The surface this nanobody covers on its target, a bacterial four helix bundle protein, is mostly helical. One stretch presents tyrosine, histidine and leucine among polar and charged residues, and another, later in the chain, offers leucines and a loop lysine.

Target sequence: MAQYEHLPIYKKAYDLTVYIETVVRSFSRYHKYTLGTELRNLSREVLRLIRAANNSEERAPLLQQNRERLEDLKITVRLCKDLKAFANFNAFEQCINQVVDICRQNEGWLRTTLQKGGRPESAVHDREQAERADR

Starting nanobody: QVQLQESGGGLVQAGGSLRLSCTTSGFTFNPLSDSWFRQAPGEEREFVGAILWDDGSTDYADSVKGRFTISRDNAKNTFYLQMNSLKTEDTAVYYCARLFKGRGRGLKLVWGQGTQVTVSS

A model of the two together, with the target as the first chain:
């Protein structure tokens, strides 16, 4: 089991991807191949960026990139509502609420990352050298 | 950025025909579809029809199937709604819209200002 699977943001993004697959199956053919394709692509990219951020030493740029993808996803969900792609209002509401929740969690993770990574002391290698010097 | 302008609206007798034009200006990086919507007083905006950029396929609301046709003239940066066999219930403000993908920024939807179509008995 990969480490990122325990992150709350990853679980929510995975659930959103599954939900989007379900909802897009009910889109009309016209919407499925325009709006639906974009929803699928954006949700998969969000998952990819969360996984990459968890595995990276420099996660802040990846979380900033994910912020941009989440804004794109939010806009696309609202376009689906405006163009009547969702079968009903509840489908839209469930979708947008999940995206907004993930947005909030991404911002929290980014804020924590920037606070911890803001110190200009050293990289991991330099940190190990400094610790040895204290011995 | 891209702008859309409808023209061709007006007053027409029931059973008549009218052609709406939507002229586009500005650059569209990756257009996905061009569409028509309409809104009658006191009602929600309603889908009328669309044409896909990819393969040119069209789709229409059931209420207009067989009577309305969408076409596109890329040389003139214009797409059209041909409305035949008009009924009084077709009276509405008609809006054109373009769905497109900006470079690296996801989907965008741009609306025209609307043109009034009035069908008299």
């Amino acid at each position: 089991m990969a480490q990122y699977e325990h992150l709350p943001i990853y679980k929510k993004a995975y659930d959103l991807t599954v939900y989007i697959e379900t909802v897009v199956r009910s889109f009309s053919r016209y919407h499925k191949y325009t709006l639906g394709t974009e929803l699928r692509n954006l949700s998969r990219e969000v998952l990819r960026l969360i996984r990459a951020a968890n595995n990276s030493e420099e996660r802040a740029p990846l979380l900033q990139q994910n912020r941009e993808r989440l804004e794109d996803l939010k806009i696309t969900v609202r376009l689906c509502k405006d163009l009547k792609a969702f079968a009903n209002f509840n489908a839209f509401e469930q979708c947008i609420n999940q995206v907004v929740d993930i947005c909030r969690q991404n911002e929290g993770w980014l804020r924590t990352t920037l606070q911890k990574g803001g110190r200009p002391e050293s990289a991991v290698h330099d940190r190990e050298q400094a610790e040895r010097a204290d011995r | 950025q891209v702008q859309l302008q409808e023209s061709g609206g007006g007053l027409v007798q029931a059973g008549g025909s009218l052609r709406l034009s939507c002229t586009t200006s500005g650059f569209t990086f990756n257009p996905l579809s061009d569409s028509w919507f309409r809104q009658a007083p006191g009602e929600e905006r309603e889908f009328v029809g669309a044409i896909l950029w990819d393969d040119g396929s069209t789709d229409y609301a059931d209420s207009v199937k067989g009577r309305f046709t969408i076409s596109r003239d890329n040389a003139k940066n214009t797409f059209y709604l041909q409305m035949n066999s008009l009924k009084t219930e077709d009276t509405a403000v008609y809006y054109c819209a373009r769905l497109f993908k900006g470079r690296g920024r996801g989907l965008k939807l741009v609306w025209g200002q609307g043109t009034q179509v009035t069908v008299s008995s």

Every structure and every effect on binding described here comes from computation, not experiment. Residues are numbered sequentially along each chain, not by an antibody scheme. Each candidate is a single mutation of the running best binder and is compared with it.

Is S33G predicted to help or harm binding?

Result: It helps greatly, and this candidate becomes the running best. The serine, in CDR1, lies against target Y30 and hydrogen bonds to it, whereas glycine hardly reaches it. Meanwhile, binder F47 gains contact with target H31, and binder D59 forms hydrogen bonds to target S28 and the backbone of R29. Removing the side chain probably gives the tyrosine room to settle, bringing its neighbours within reach.

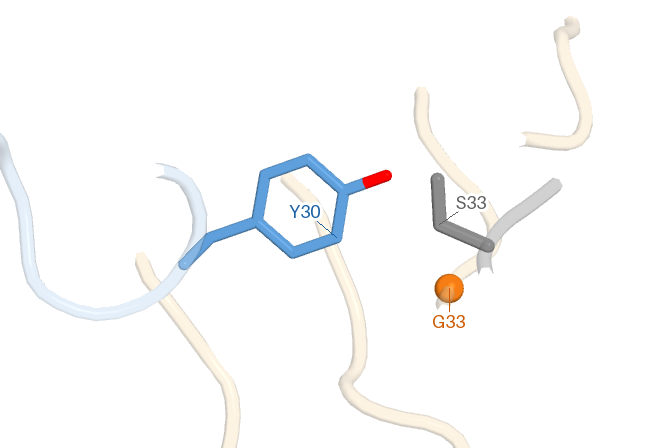
S33G beside target Y30, with the old side chain in gray, the new residue in orange and the target in blue. These views use one predicted model apiece and draw its polar contacts as dashes; the description keeps to bonds found in a majority of the models.

Say we introduce R105E. Is the prediction a gain, a loss or no real change in binding?

Result: No real change, so R105 stays. This CDR3 arginine rests against target R69, placing like charges together. Glutamate removes the repulsion but finds no lasting partner, so the relief may be offset by lost contact.

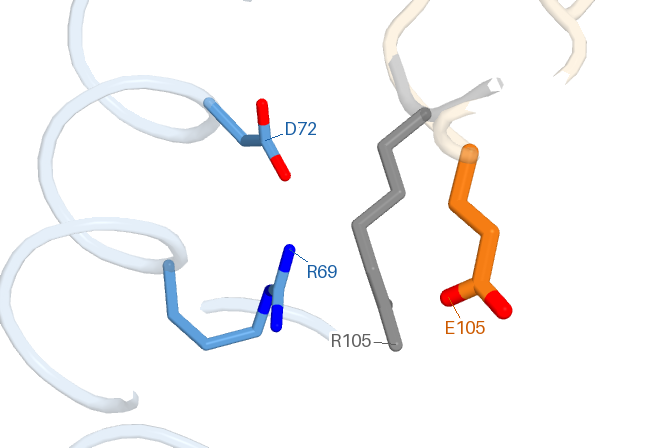
R105E with target R69 and D72.

What is the expected affinity change for L52W?

Result: A decrease. In CDR2, leucine touches target Y30 and Y33, and tryptophan also reaches R29. New hydrogen bonds link the backbones of binder G33 and T58 to target Y30 and R29, respectively. However, binder S57 and D59 lose their bonds to target R29 and S28, and binder L107 leaves target L79. The bulky ring seems to shift the interface unfavorably, and leucine is kept.

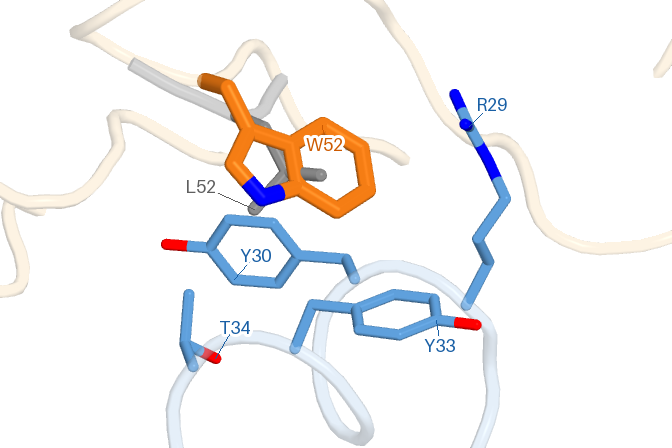
L52W with target R29, Y30, Y33 and T34.

Give a verdict on A50Y: is modelled binding tighter, looser or the same?

Result: Much looser, so A50 stays. This small CDR2 residue sits against target Y30. Tyrosine keeps that contact and adds a hydrogen bond to the Y30 backbone, but binder F47 parts from target Y30 and H31, and binder D59 loses its bond to target S28. The large ring probably crowds the space the target's tyrosine needs.

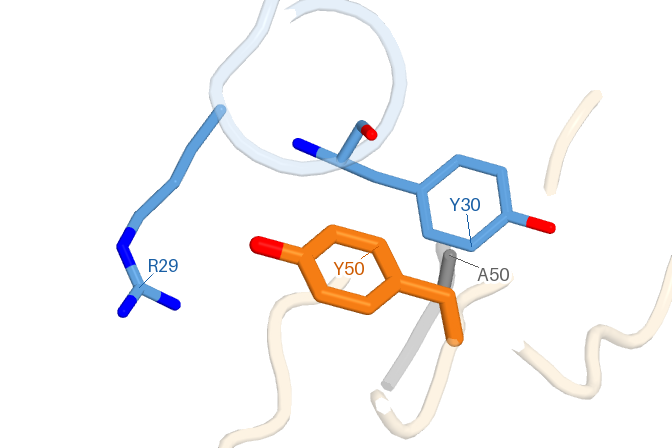
A50Y with target R29 and Y30.

Does D59E help or harm predicted binding?

Result: Neither, really, and D59 is retained. The CDR2 aspartate hydrogen bonds to target S28 and the backbone of R29 and Y30. Glutamate preserves these bonds while its close packing moves from R29 to S28, suggesting that the carboxylate matters more than the side chain's length.

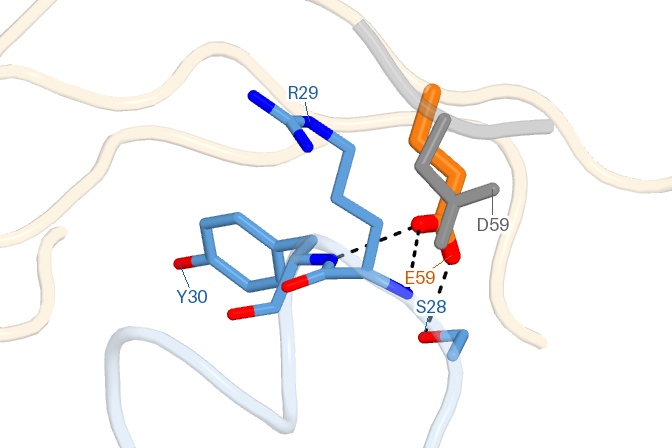
D59E with target S28, R29 and Y30.

Suppose the binder carries L109V. Should we expect a gain, a loss or no real change in binding?

Result: A predicted gain, and V109 joins G33 in the running best. Both side chains at this CDR3 position meet the hydrophobic pair of target L79 and L83. With valine, framework F37 of the binder reaches target K84, while binder L52 loses target Y33 and binder L107 loses target L79. The shorter side chain may let the framework sit closer, though these trades do not fully explain the gain.

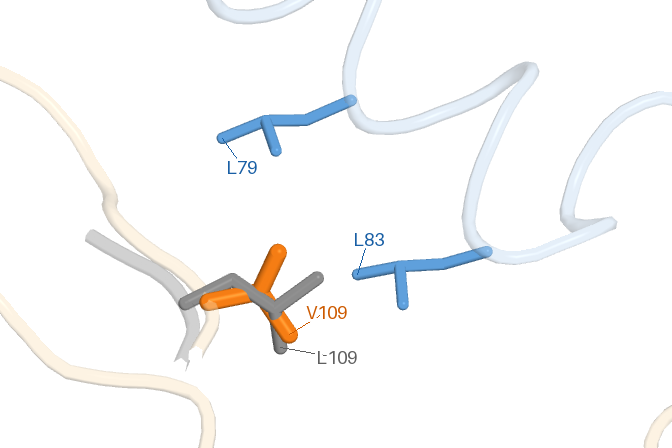
L109V with target L79 and L83.

How is affinity expected to change with S35D?

Result: It decreases, so S35 stays. The CDR1 serine only grazes target Y30, while aspartate presses against it and forms a hydrogen bond. Binder D55 also gains a salt bridge to target R29, and binder L99 meets target L83. Yet binder D59 loses its bonds to the target backbone, and binder F37 leaves target K84. Those losses, perhaps with the cost of burying a charge, appear to outweigh the additions.

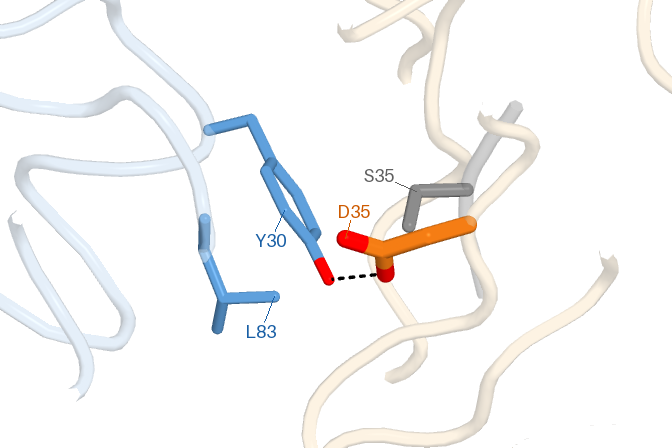
S35D with target Y30 and L83.

What is the verdict on S57Q: tighter, looser or the same predicted binding?

Result: About the same, and the running best stands. Serine and glutamine both hydrogen bond from CDR2 to target R29. The longer glutamine also lies along that arginine, and binder L32 meets target T34, but the added contact brings no clear benefit.

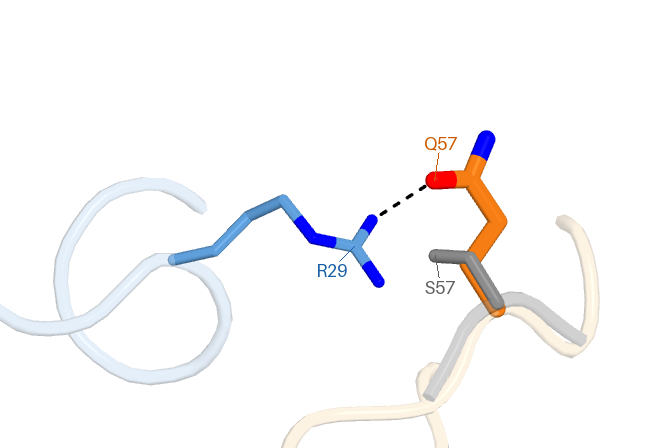
S57Q with target R29.

Is L52I expected to help or harm binding?

Result: Neither, so L52 remains. Both isomers make hydrophobic contact with target Y30. Taken with the tryptophan candidate, this suggests that size matters more than branching at this CDR2 position.

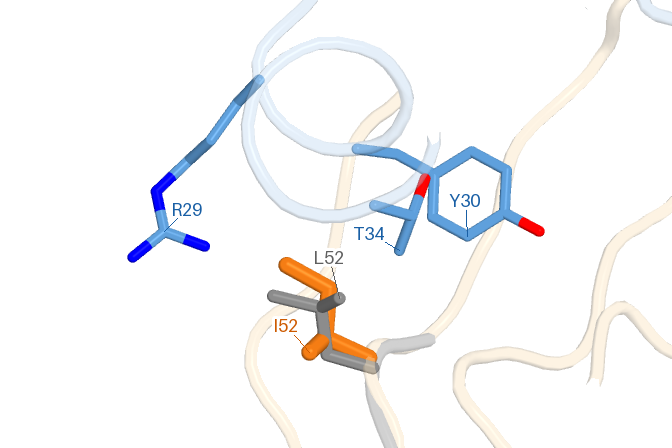
L52I with target R29, Y30 and T34.

Say we make D55N. Gain, loss or no real change in computed binding?

Result: No real change, and D55 stays. This CDR2 aspartate only brushes target R29, and asparagine has no persistent contact with the target. The charge seems to contribute little from the edge of the interface.

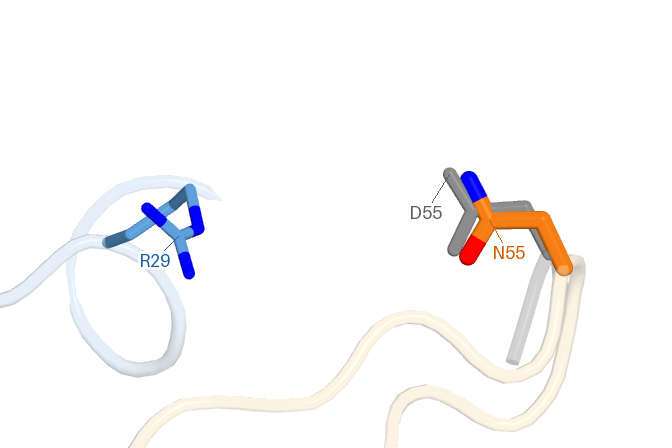
D55N with target R29.

What affinity change is predicted for R105D?

Result: None to speak of, so the running best is unchanged. Like glutamate, aspartate removes both the like-charge pairing and the contact with target R69, without forming a steady salt bridge. An opposite charge presumably needs suitable reach and direction to be useful.

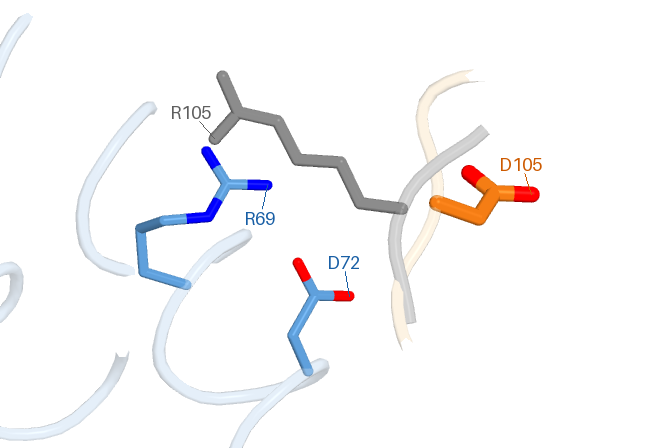
R105D with target R69 and D72.

With G33S, is modelled binding tighter, looser or the same?

Result: Much looser, so G33 stays. Restoring the CDR1 serine brings back its hydrogen bond and close contact with target Y30. At the same time, binder F37 parts from target K84, binder F47 leaves target H31, and binder D59 loses its bond to target S28. One local hydrogen bond apparently cannot pay for a poorer fit across the interface.

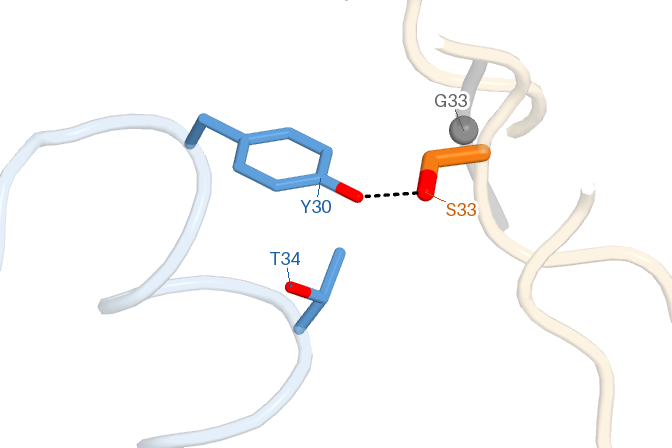
G33S with target Y30 and T34.

Does S57G help or harm computed binding?

Result: Neither, really, and S57 is kept. Glycine gives up the hydrogen bond to target R29, while binder D55 forms a salt bridge to that arginine and binder L52 regains target Y33. Either these contacts compensate or the serine's bond is worth little.

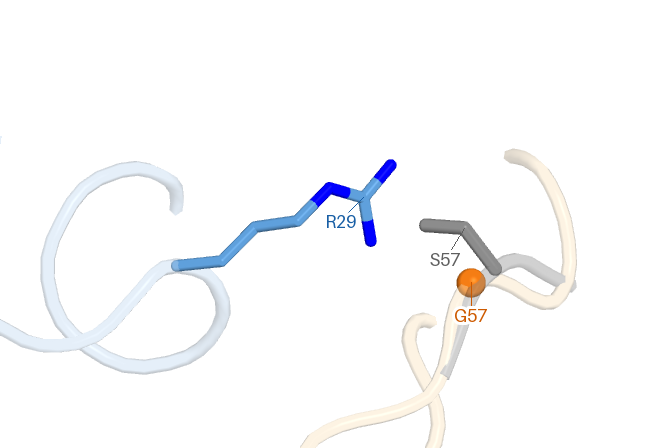
S57G with target R29.

Say we introduce G33A. Is the prediction a gain, a loss or no real change in binding?

Result: A large predicted loss, and glycine is retained. Alanine sets a methyl group against target Y30, which glycine scarcely reaches. No other contact changes, so the contacts alone do not explain the drop. Since serine fares badly here too, the likeliest reading is that even the smallest side chain gets in the tyrosine's way.

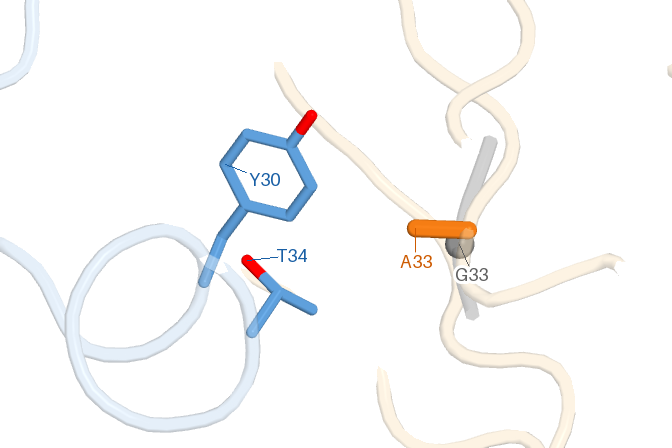
G33A with target Y30 and T34.

What is the expected affinity change for I51M?

Result: None to speak of, so I51 stays. Neither side chain at this CDR2 position makes more than a glancing contact with target Y30. Neighbouring binder L52 picks up target Y33, to no clear effect. Position 51 usually points into the nanobody's own core, which may be why this hydrophobic swap matters little.

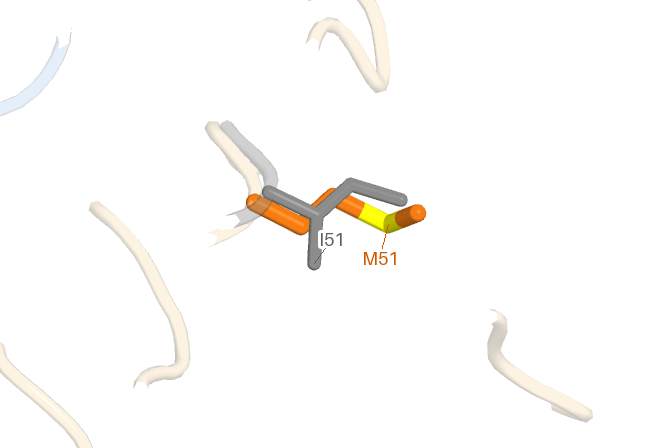
I51M, with no target residue near enough to be drawn.

Give a verdict on A50Y, now alongside V109: tighter, looser or the same predicted binding?

Result: Much looser again, and A50 is kept. The tyrosine touches target Y30 as alanine does, this time without a hydrogen bond. Binder F37 and F47 lose target K84 and H31, respectively, and the bond from binder D59 to target S28 breaks. The same outcome in both backgrounds supports the idea that there is no room here for a ring.

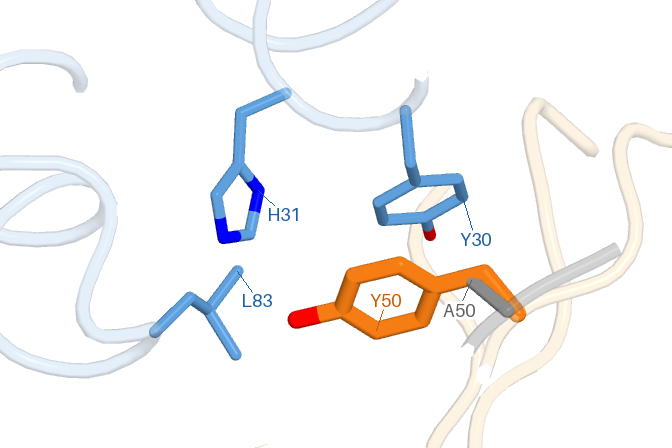
A50Y with target Y30, H31 and L83.

Is D59I predicted to help or harm binding?

Result: It harms it greatly, so D59 stays. Isoleucine still lies against target Y30, but its nonpolar side chain cannot hydrogen bond to target S28 or the backbone of R29 and Y30. Binder F37 also leaves target K84. Given that glutamate is tolerated, the carboxylate's hydrogen bonds appear to be what this position contributes.

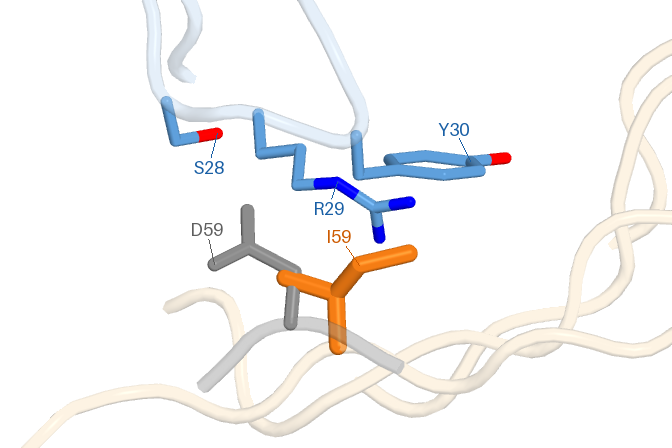
D59I with target S28, R29 and Y30.

The best design overall is S33G+L109V. It is predicted to bind far better than the starting nanobody, and its interface is modelled with confidence.

Final nanobody: QVQLQESGGGLVQAGGSLRLSCTTSGFTFNPLGDSWFRQAPGEEREFVGAILWDDGSTDYADSVKGRFTISRDNAKNTFYLQMNSLKTEDTAVYYCARLFKGRGRGLKVVWGQGTQVTVSS

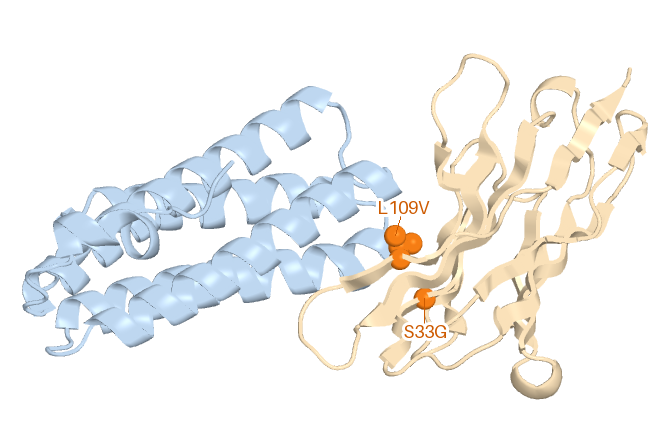
The whole final complex, with the target in pale blue, the binder in pale orange and the S33G+L109V positions as orange spheres.

Above all, the predictions favor a binder that makes room for target Y30. That means glycine at binder position 33, a small residue such as alanine at 50, and leucine or isoleucine at 52, with framework F47 lying against target Y30 and H31. Next to this pocket, they favor aspartate or glutamate at binder position 59, bonding to target S28 and the backbone of R29 and Y30.

Over target L79 and L83, the predictions prefer valine to leucine at binder position 109. Binder F37 and W111 also cover target L83, and binder L99 and L107 cover target L35. Salt bridges join binder E44 to target K84 and binder K101 to target E38. These supporting residues, like F47, are not mutated here, so their value is inferred from the modelled structure alone.

The mutations tried at binder positions 51, 55, 57 and 105 make little predicted difference. The things to avoid are even a small side chain at 33, large aromatic rings at 50 or 52, aspartate at 35 and a nonpolar residue such as isoleucine at 59. Around target Y30, the predictions favor preserving the overall fit over adding another hydrogen bond.